# Mutations in a minibinder directed at a 4-vinyl reductase 4VR domain-containing protein

The site on this target, a 4-vinyl reductase 4VR domain-containing protein, posed a mixed chemical problem. Its helices presented aliphatic and aromatic side chains that needed shielding from water, while nearby charges and strand backbone needed polar partners. All structures and binding outcomes described here came from a predictive model, not from measurement.

Target sequence: MAIDGNKIIHAVMEGSRIRDAKGIIPLFGVYLSLFFVRYYNRLSFNFEEKMGKEREAESAALLVEAAQECGYATFQGIRNSREWEELVVPMIETREDQIYSFAAIAVAFGWGDLEVIELIPDEKLLIRVSDSYEATGYLELYGHARSGKCYMLRGVAGAFMDLLYGENYPDGYFNFMAEEVFCRAKGDSYCEFVARRSSHKRIAQV

Starting binder, 76 residues: DEEKKKKKEYLDNIISKLEKGLKSKDPEEKKEALELFFEFQQEAFDEFIDIFPDDLDKLGLLLKILFQFIFGIFIK

Structure prediction before any mutation:
Amino acid sequence: MAIDGNKIIHAVMEGSRIRDAKGIIPLFGVYLSLFFVRYYNRLSFNFEEKMGKEREAESAALLVEAAQECGYATFQGIRNSREWEELVVPMIETREDQIYSFAAIAVAFGWGDLEVIELIPDEKLLIRVSDSYEATGYLELYGHARSGKCYMLRGVAGAFMDLLYGENYPDGYFNFMAEEVFCRAKGDSYCEFVARRSSHKRIAQV
Amino acid sequence: DEEKKKKKEYLDNIISKLEKGLKSKDPEEKKEALELFFEFQQEAFDEFIDIFPDDLDKLGLLLKILFQFIFGIFIK
Repeated sequence: MAIDGNKIIHAVMEGSRIRDAKGIIPLFGVYLSLFFVRYYNRLSFNFEEKMGKEREAESAALLVEAAQECGYATFQGIRNSREWEELVVPMIETREDQIYSFAAIAVAFGWGDLEVIELIPDEKLLIRVSDSYEATGYLELYGHARSGKCYMLRGVAGAFMDLLYGENYPDGYFNFMAEEVFCRAKGDSYCEFVARRSSHKRIAQV
Repeated sequence: DEEKKKKKEYLDNIISKLEKGLKSKDPEEKKEALELFFEFQQEAFDEFIDIFPDDLDKLGLLLKILFQFIFGIFIK
């Protein structure tokens, strides 16, 4: 059964109306805060810019590794939340429905219009995003890129597979890695990510 | 050399404050960390990278902290 993404989006919209005086939204087991898209883009792309063009591959690896580790922890927390238990679990019929649920939650958080195009259990996840905040932000700030720039979404795609098919939490991160095979920042019509099992060796030990 | 050591300690202290706010369950402490994060983000990147340009572990830690503020902070 397909996950009803509209139910998830509605729950996020209703939950986001309940916030404390400081603007913090407790939802899906995490504290959310609203930032302008520019702040998100500036964090990643200022880092890449400061490191320099000659270190672009190293910068990308560091960004994706950090995003994947954070995505792994965050979506584990979401999966253990009361909202997940009450809203998402009743819609789940197969283990794989968790991936569709994760994608719907990412959409509801405003990261982009993530669509699961293909899921082969324990092997492959293919996600297409036509309105990635990372690609849109890169184009606005710098114009066209020569390489994919959606580092956060790459990490997220890997983390989704880590959570389902990796070793038991917390030991399962980086069992999968994603590539961005198409990117709007490069002039492609959409962003597309493929995550597969990997023998990835981290370049940062945190 | 002594100046670099003081800058390293200052930056490590800032990162520690951000981590503490990240882990706090108190919304006031989280807001203080968010405010420090906004004030620090541009200047922190430039200075942190200048001081630790080849320390991949510290650069990775910086990015992990920054992304954790974007993703939301794990409550449990």

A script chose the mutations, all in the binder. Each design was made from, and compared with, the current lead, initially the starting binder.

## F to L at position 38 and G to L at position 60

This design ranked worse and was discarded. In the binder's second helix, L38 kept the contact with target F35. In the third, L60 pressed against target L62, E65 and A66, which glycine had at most grazed. Binder D57 lost target Q205, suggesting that the added bulk displaced that segment.

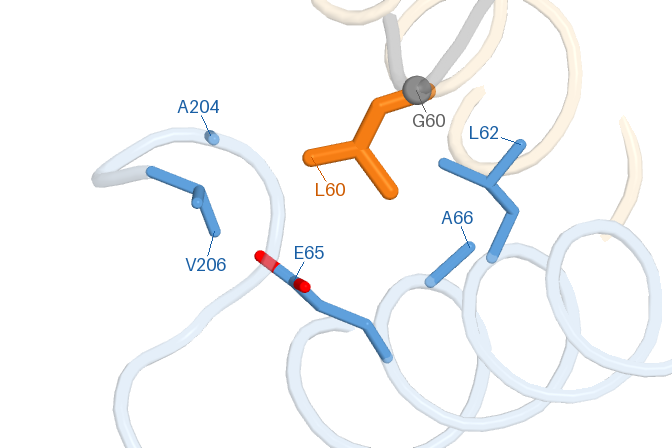
G to L at position 60 near target L62, E65 and A66, with the old side chain gray, the new orange and target residues blue. In every panel, a dashed line is a polar contact in that particular model; the text counts only contacts that most of the models share.

## L to F at position 61, Q to R at position 68 and F to T at position 74

These mutations were predicted to impair binding. Binder F61 still met target V206, but R68 lacked glutamine's hydrogen bond to target T74. In the binder's terminal loop, the smaller threonine only brushed target G77, where phenylalanine had rested. Either loss could have contributed.

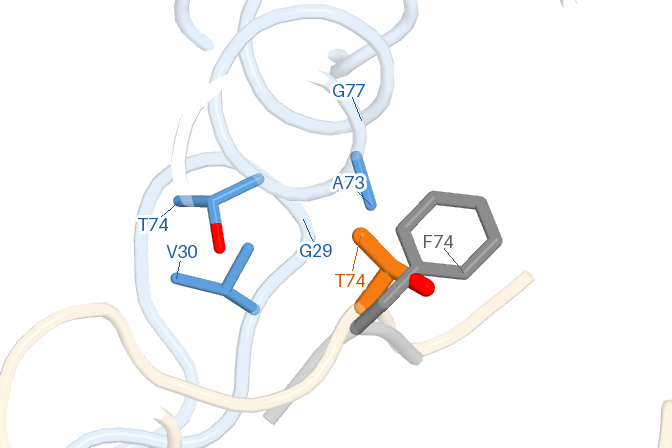
F to T at position 74, with target A73, T74 and G77.

## F to K at position 38 and F to P at position 74

The design scored above the current lead and replaced it. Binder K38 still lay against target F35, adding hydrogen bonds to target S33 and the K22 backbone. Binder P74 met target A73 and may have stiffened the terminal loop, where binder G72 gained a backbone hydrogen bond to target T74. Neither mutation was tested alone.

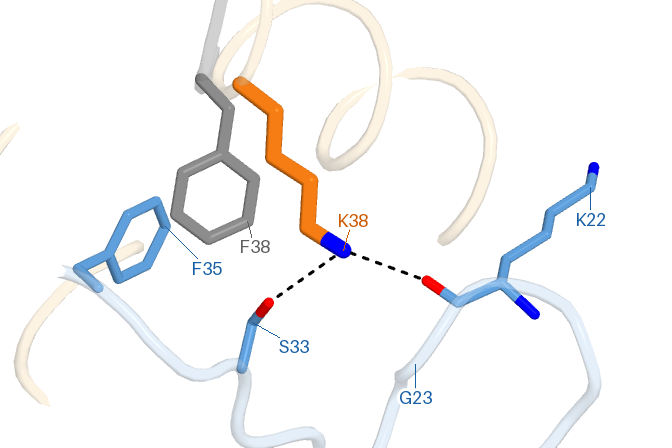
F to K at position 38, with target K22, S33 and F35 and the old binder overlaid on the new pose.

## D to H at position 57 and F to A at position 71

The ranking was essentially unchanged, so the current lead stayed. Binder H57 lost aspartate's hydrogen bond to the target Q205 backbone. Binder F71 had filled a largely hydrophobic pocket including target C70, W111, M152 and V156; alanine reached only T74 and W111. The contacts did not explain this tolerance.

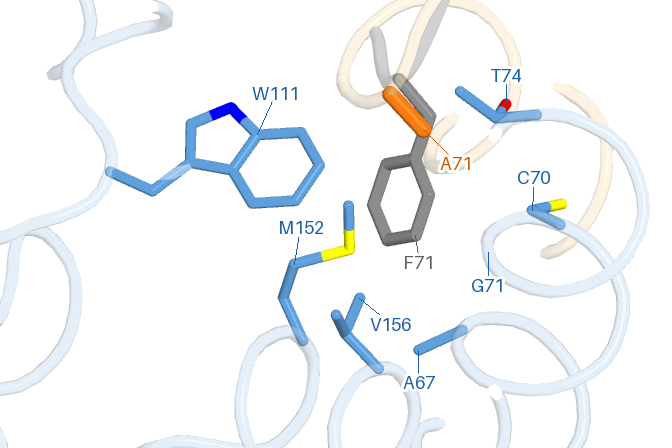
F to A at position 71, with target T74, W111, M152 and V156.

## K to Y at position 64 and F to V at position 71

Predicted binding held steady, and neither mutation was kept. Binder Y64 preserved lysine's packing but gave up its salt bridge to target E69. Binder V71 still reached target C70, T74, W111 and M152, suggesting that a smaller nonpolar group sufficed.

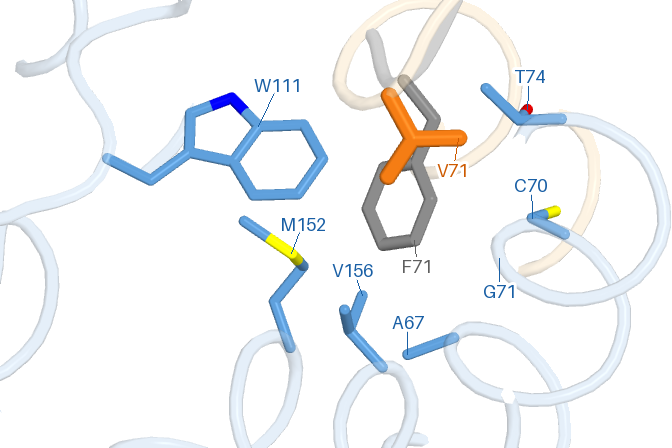
F to V at position 71, with target C70, T74, W111 and M152.

## F to L at position 45 and F to T at position 71

This pair scored level with the current lead, which remained. At binder position 45, contact shifted from target F47 to L43. Binder T71 touched target W111 and M152 and hydrogen-bonded to target T74, perhaps offsetting the lost ring.

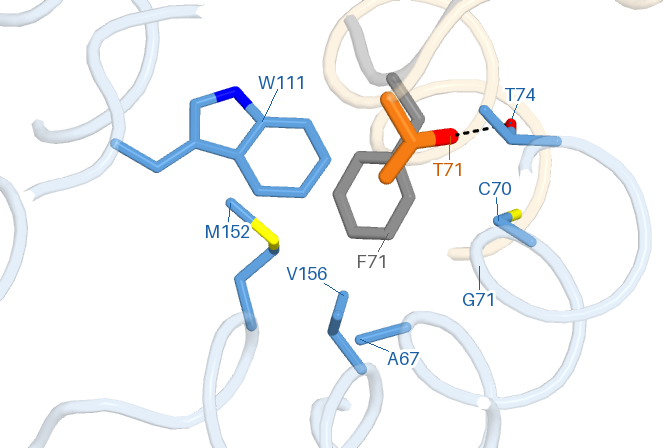
F to T at position 71, with target T74, W111 and M152.

## K to S at position 30, Q to E at position 68 and I to E at position 73

By the model, this design was far less likely to bind. Binder S30 scarcely reached target Y31, and E68 lost the hydrogen bond to target T74, although E73 kept its backbone pairing with target Y31. Placing carboxylates beside uncharged residues may have carried a desolvation cost.

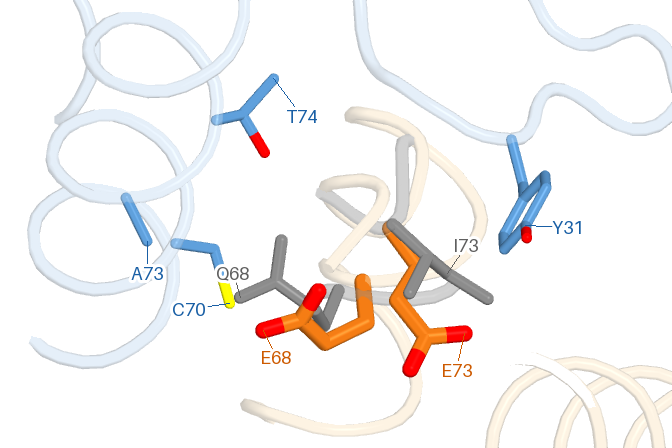
Q to E at position 68 and I to E at position 73, with target Y31, C70 and T74.

## K to L at position 31 and K to L at position 64

The score hardly moved, and the design was set aside. Binder L31 and L64 stayed against target I24 and E69, respectively, but lost the salt bridges to target D20 and E69. Those ion pairs apparently contributed little overall.

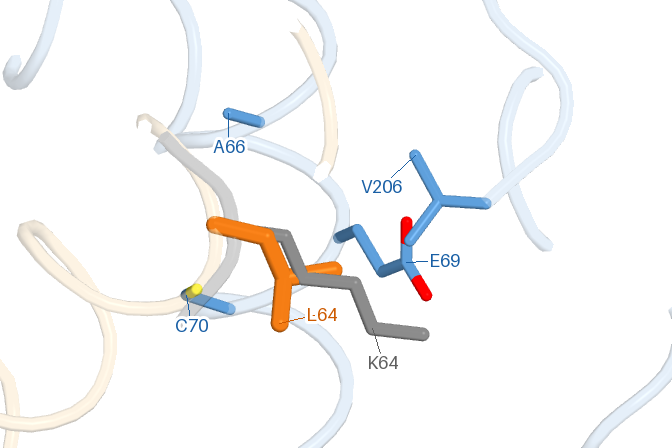
K to L at position 64, with target E69, C70 and V206.

## K to Q at position 31 and K to A at position 38

The result was inferior by the score. Binder Q31 replaced the salt bridge to target D20 with a hydrogen bond, while A38 lost target K22, S33 and F35. Since the previous design had tolerated an uncharged position 31, shortening position 38 seemed the likelier cause.

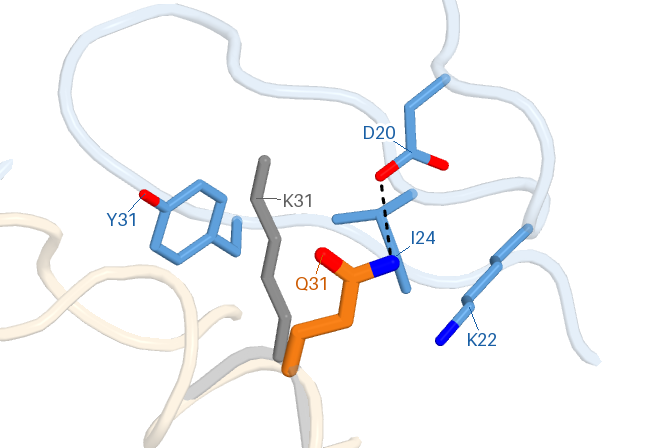
K to Q at position 31, with target D20 and I24.

## D to F at position 54 and L to P at position 63

The design ranked far worse. Binder loop residue F54 could not replace aspartate's salt bridge to target R55. Binder P63 kept target F47 and L63 but lost L62; lacking an amide hydrogen, proline probably also distorted the third helix.

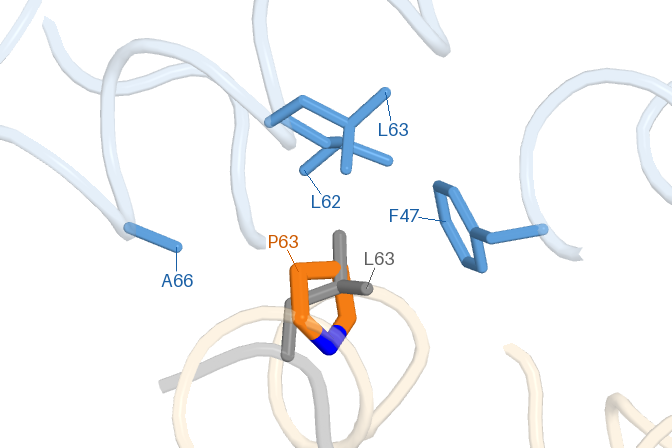
L to P at position 63, with target F47, L62 and L63.

## P to V at position 27, K to E at position 64 and G to I at position 72

Predicted binding was severely impaired. Binder V27 still touched target Y31, but E64 brought a like charge beside target E69. Binder I72 pushed against target L32 and S33, losing glycine's backbone hydrogen bond to target T74. Repulsion and crowding were both plausible causes.

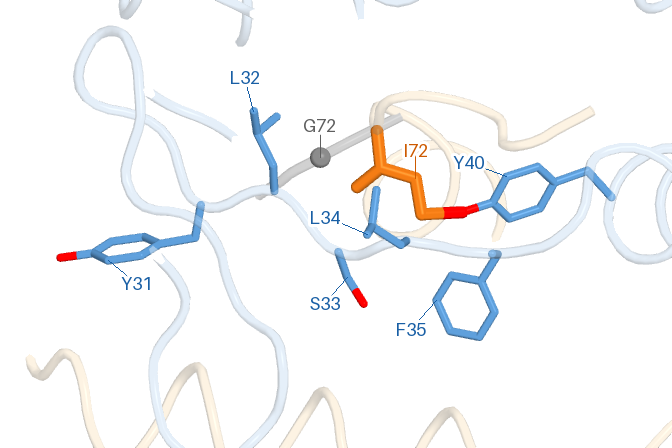
G to I at position 72, with target L32 and S33 and the old binder overlaid on the new pose.

## Q to L at position 41, F to Q at position 45 and I to Q at position 73

This combination ranked better and became the current lead. Binder L41 covered target Y39 and L43, where glutamine had made no lasting contact. Binder Q45 exchanged packing on target F47 for hydrogen bonds to N46 and the L43 backbone, while Q73 kept its backbone pairing with target Y31. The second helix appeared better matched to its surroundings, though no mutation was isolated.

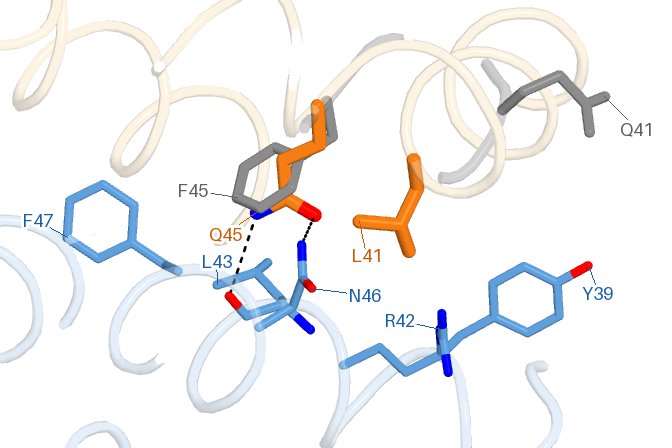
Q to L at position 41 and F to Q at position 45, with target Y39, L43 and N46.

## K to R at position 64 and G to D at position 72

The design scored far below the current lead. Binder R64 preserved the salt bridge to target E69. Binder D72 hydrogen-bonded to target S33 but lodged against nonpolar V30 and L32, and binder D54 lost target R55. Partial burial of the carboxylate may have outweighed its new bonds.

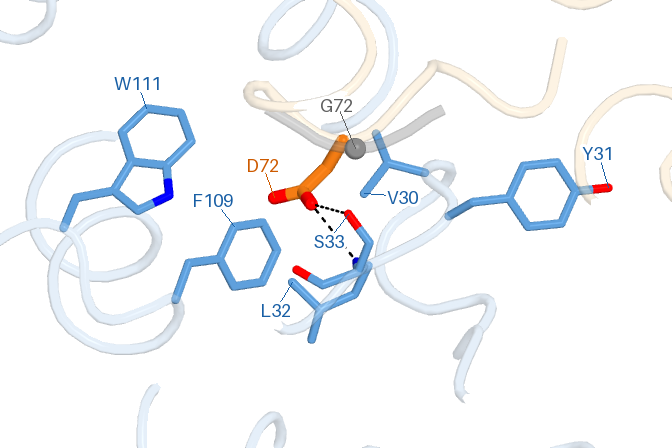
G to D at position 72, with target V30, L32 and S33.

## I to W at position 70 and G to L at position 72

By the score, this pair was greatly inferior. Binder W70 kept target F35 and Y40 but traded M152 for L43. Binder L72 wedged among target V30, Y31, L32, T74 and F109, while binder Q42 lost target Y39. The extra contacts may have reflected overpacking.

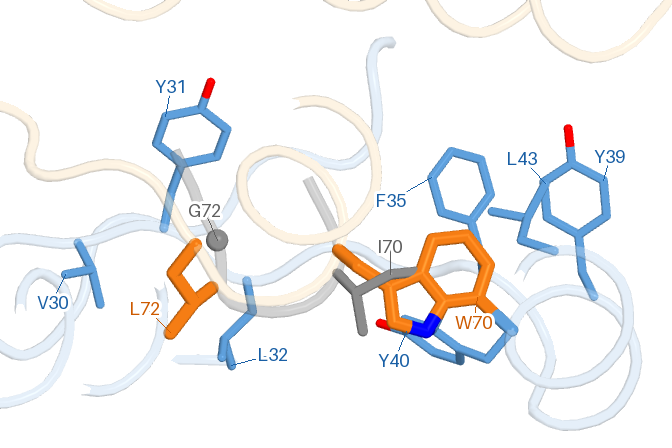
I to W at position 70 and G to L at position 72, with target V30, L32, F35 and Y40.

## A to G at position 33 and P to K at position 53

These mutations were predicted to improve binding and were carried forward. Binder position 33 made no persistent target contact before or after, and K53 kept proline's backbone hydrogen bond to target R55. Local contacts did not explain the gain, although elsewhere binder K30, K38 and L41 newly engaged target I24, Y39 and R42, respectively.

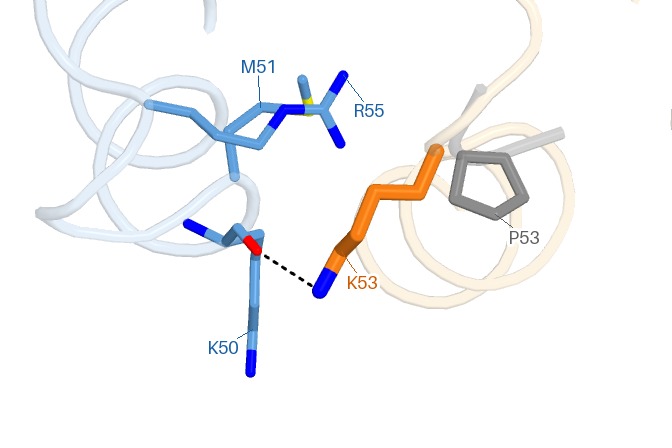
P to K at position 53, with target K50, M51 and R55.

## L to H at position 66 and P to D at position 74

The model judged this design much less likely to bind. Binder H66 set a polar ring against target L43, previously met by leucine. Binder D74 lost proline's contact with target A73. Both changes plausibly weakened nonpolar packing.

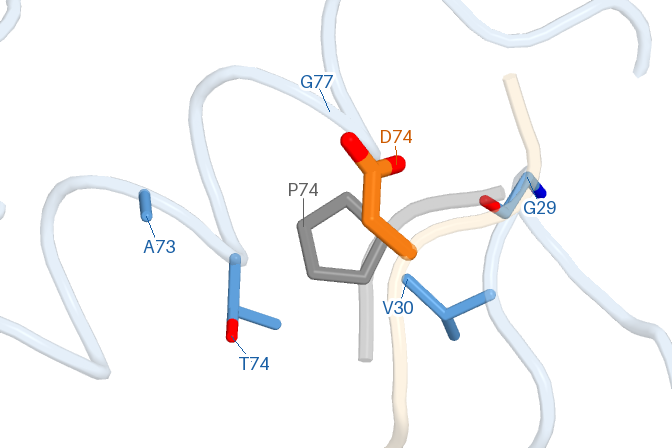
P to D at position 74, with target G29, V30 and A73.

## E to D at position 28 and L to F at position 63

This design ranked worse. The shorter binder D28 lost the salt bridge to target K22. Binder F63 added target L43 to leucine's contacts with F47, L62 and L63, but binder I49 lost target M51, hinting that the ring shifted its neighbors.

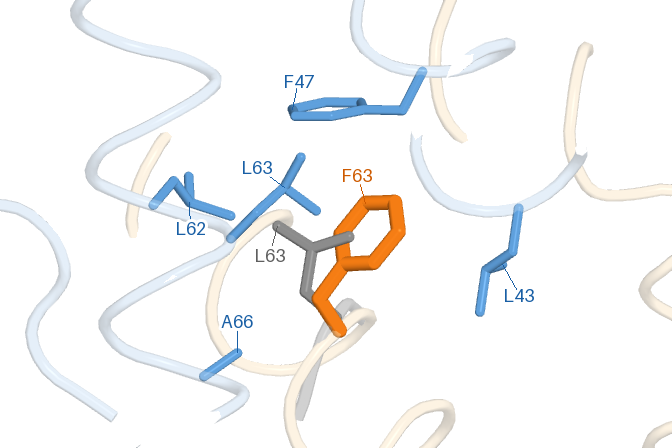
L to F at position 63, with target L43, F47, L62 and L63.

## Q to Y at position 73 and I to K at position 75

No clear change in binding was predicted, and the current lead was retained. Binder Y73 and K75 preserved the backbone hydrogen bonds to target Y31 and G29, respectively. Such main-chain pairing probably depended little on these side chains.

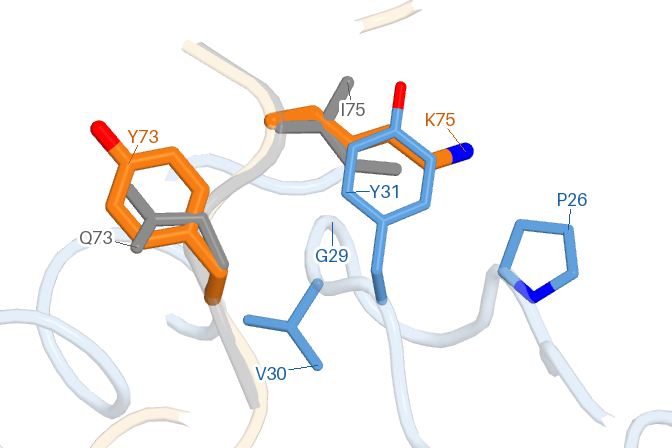
Q to Y at position 73 and I to K at position 75, with target P26, G29, V30 and Y31.

## The resulting binder and the target's preferences

The best design carried G33, K38, L41, Q45, K53, Q73 and P74. It ranked far better than the starting binder, with a confidently predicted interface.

Final sequence: DEEKKKKKEYLDNIISKLEKGLKSKDPEEKKEGLELFKEFLQEAQDEFIDIFKDDLDKLGLLLKILFQFIFGQPIK

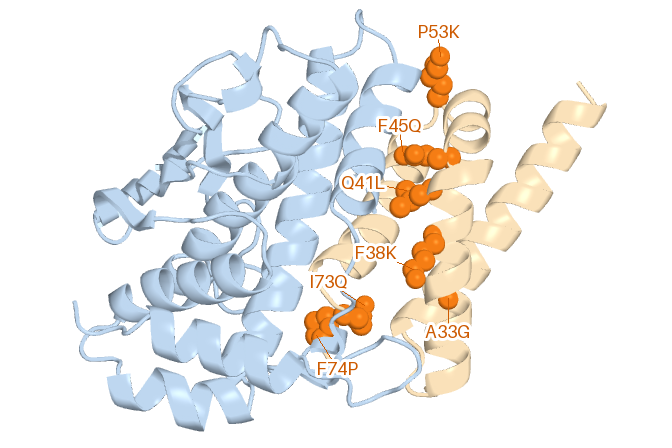
The final complex, with the target pale blue, the binder pale orange and side chains differing from the start as orange spheres.

The predictions favored a nonpolar third-helix face, with binder L59, L63, L66, F67 and I70 covering the target surface around Y40, L43, F47, L62 and M152. Position 71 occupied the adjoining pocket but tolerated smaller residues. In the second helix, the favored combination was a long, polar-tipped residue at 38, a hydrophobe at 41 and an amide at 45. Binder E28 and D54 paired with target K22 and R55, and Q68 with target T74; designs lacking these side chains ranked worse.

In the terminal loop, the predictions favored glycine at 72, proline at 74 and backbone pairing at 73 and 75. Every replacement of binder G72 accompanied a large decline. Also disfavored were added bulk at 60, 63 or 70, proline at 63, histidine at 66, and acidic residues at 64, 68, 73 or 74. Because mutations always came in groups, these assignments remained inferences.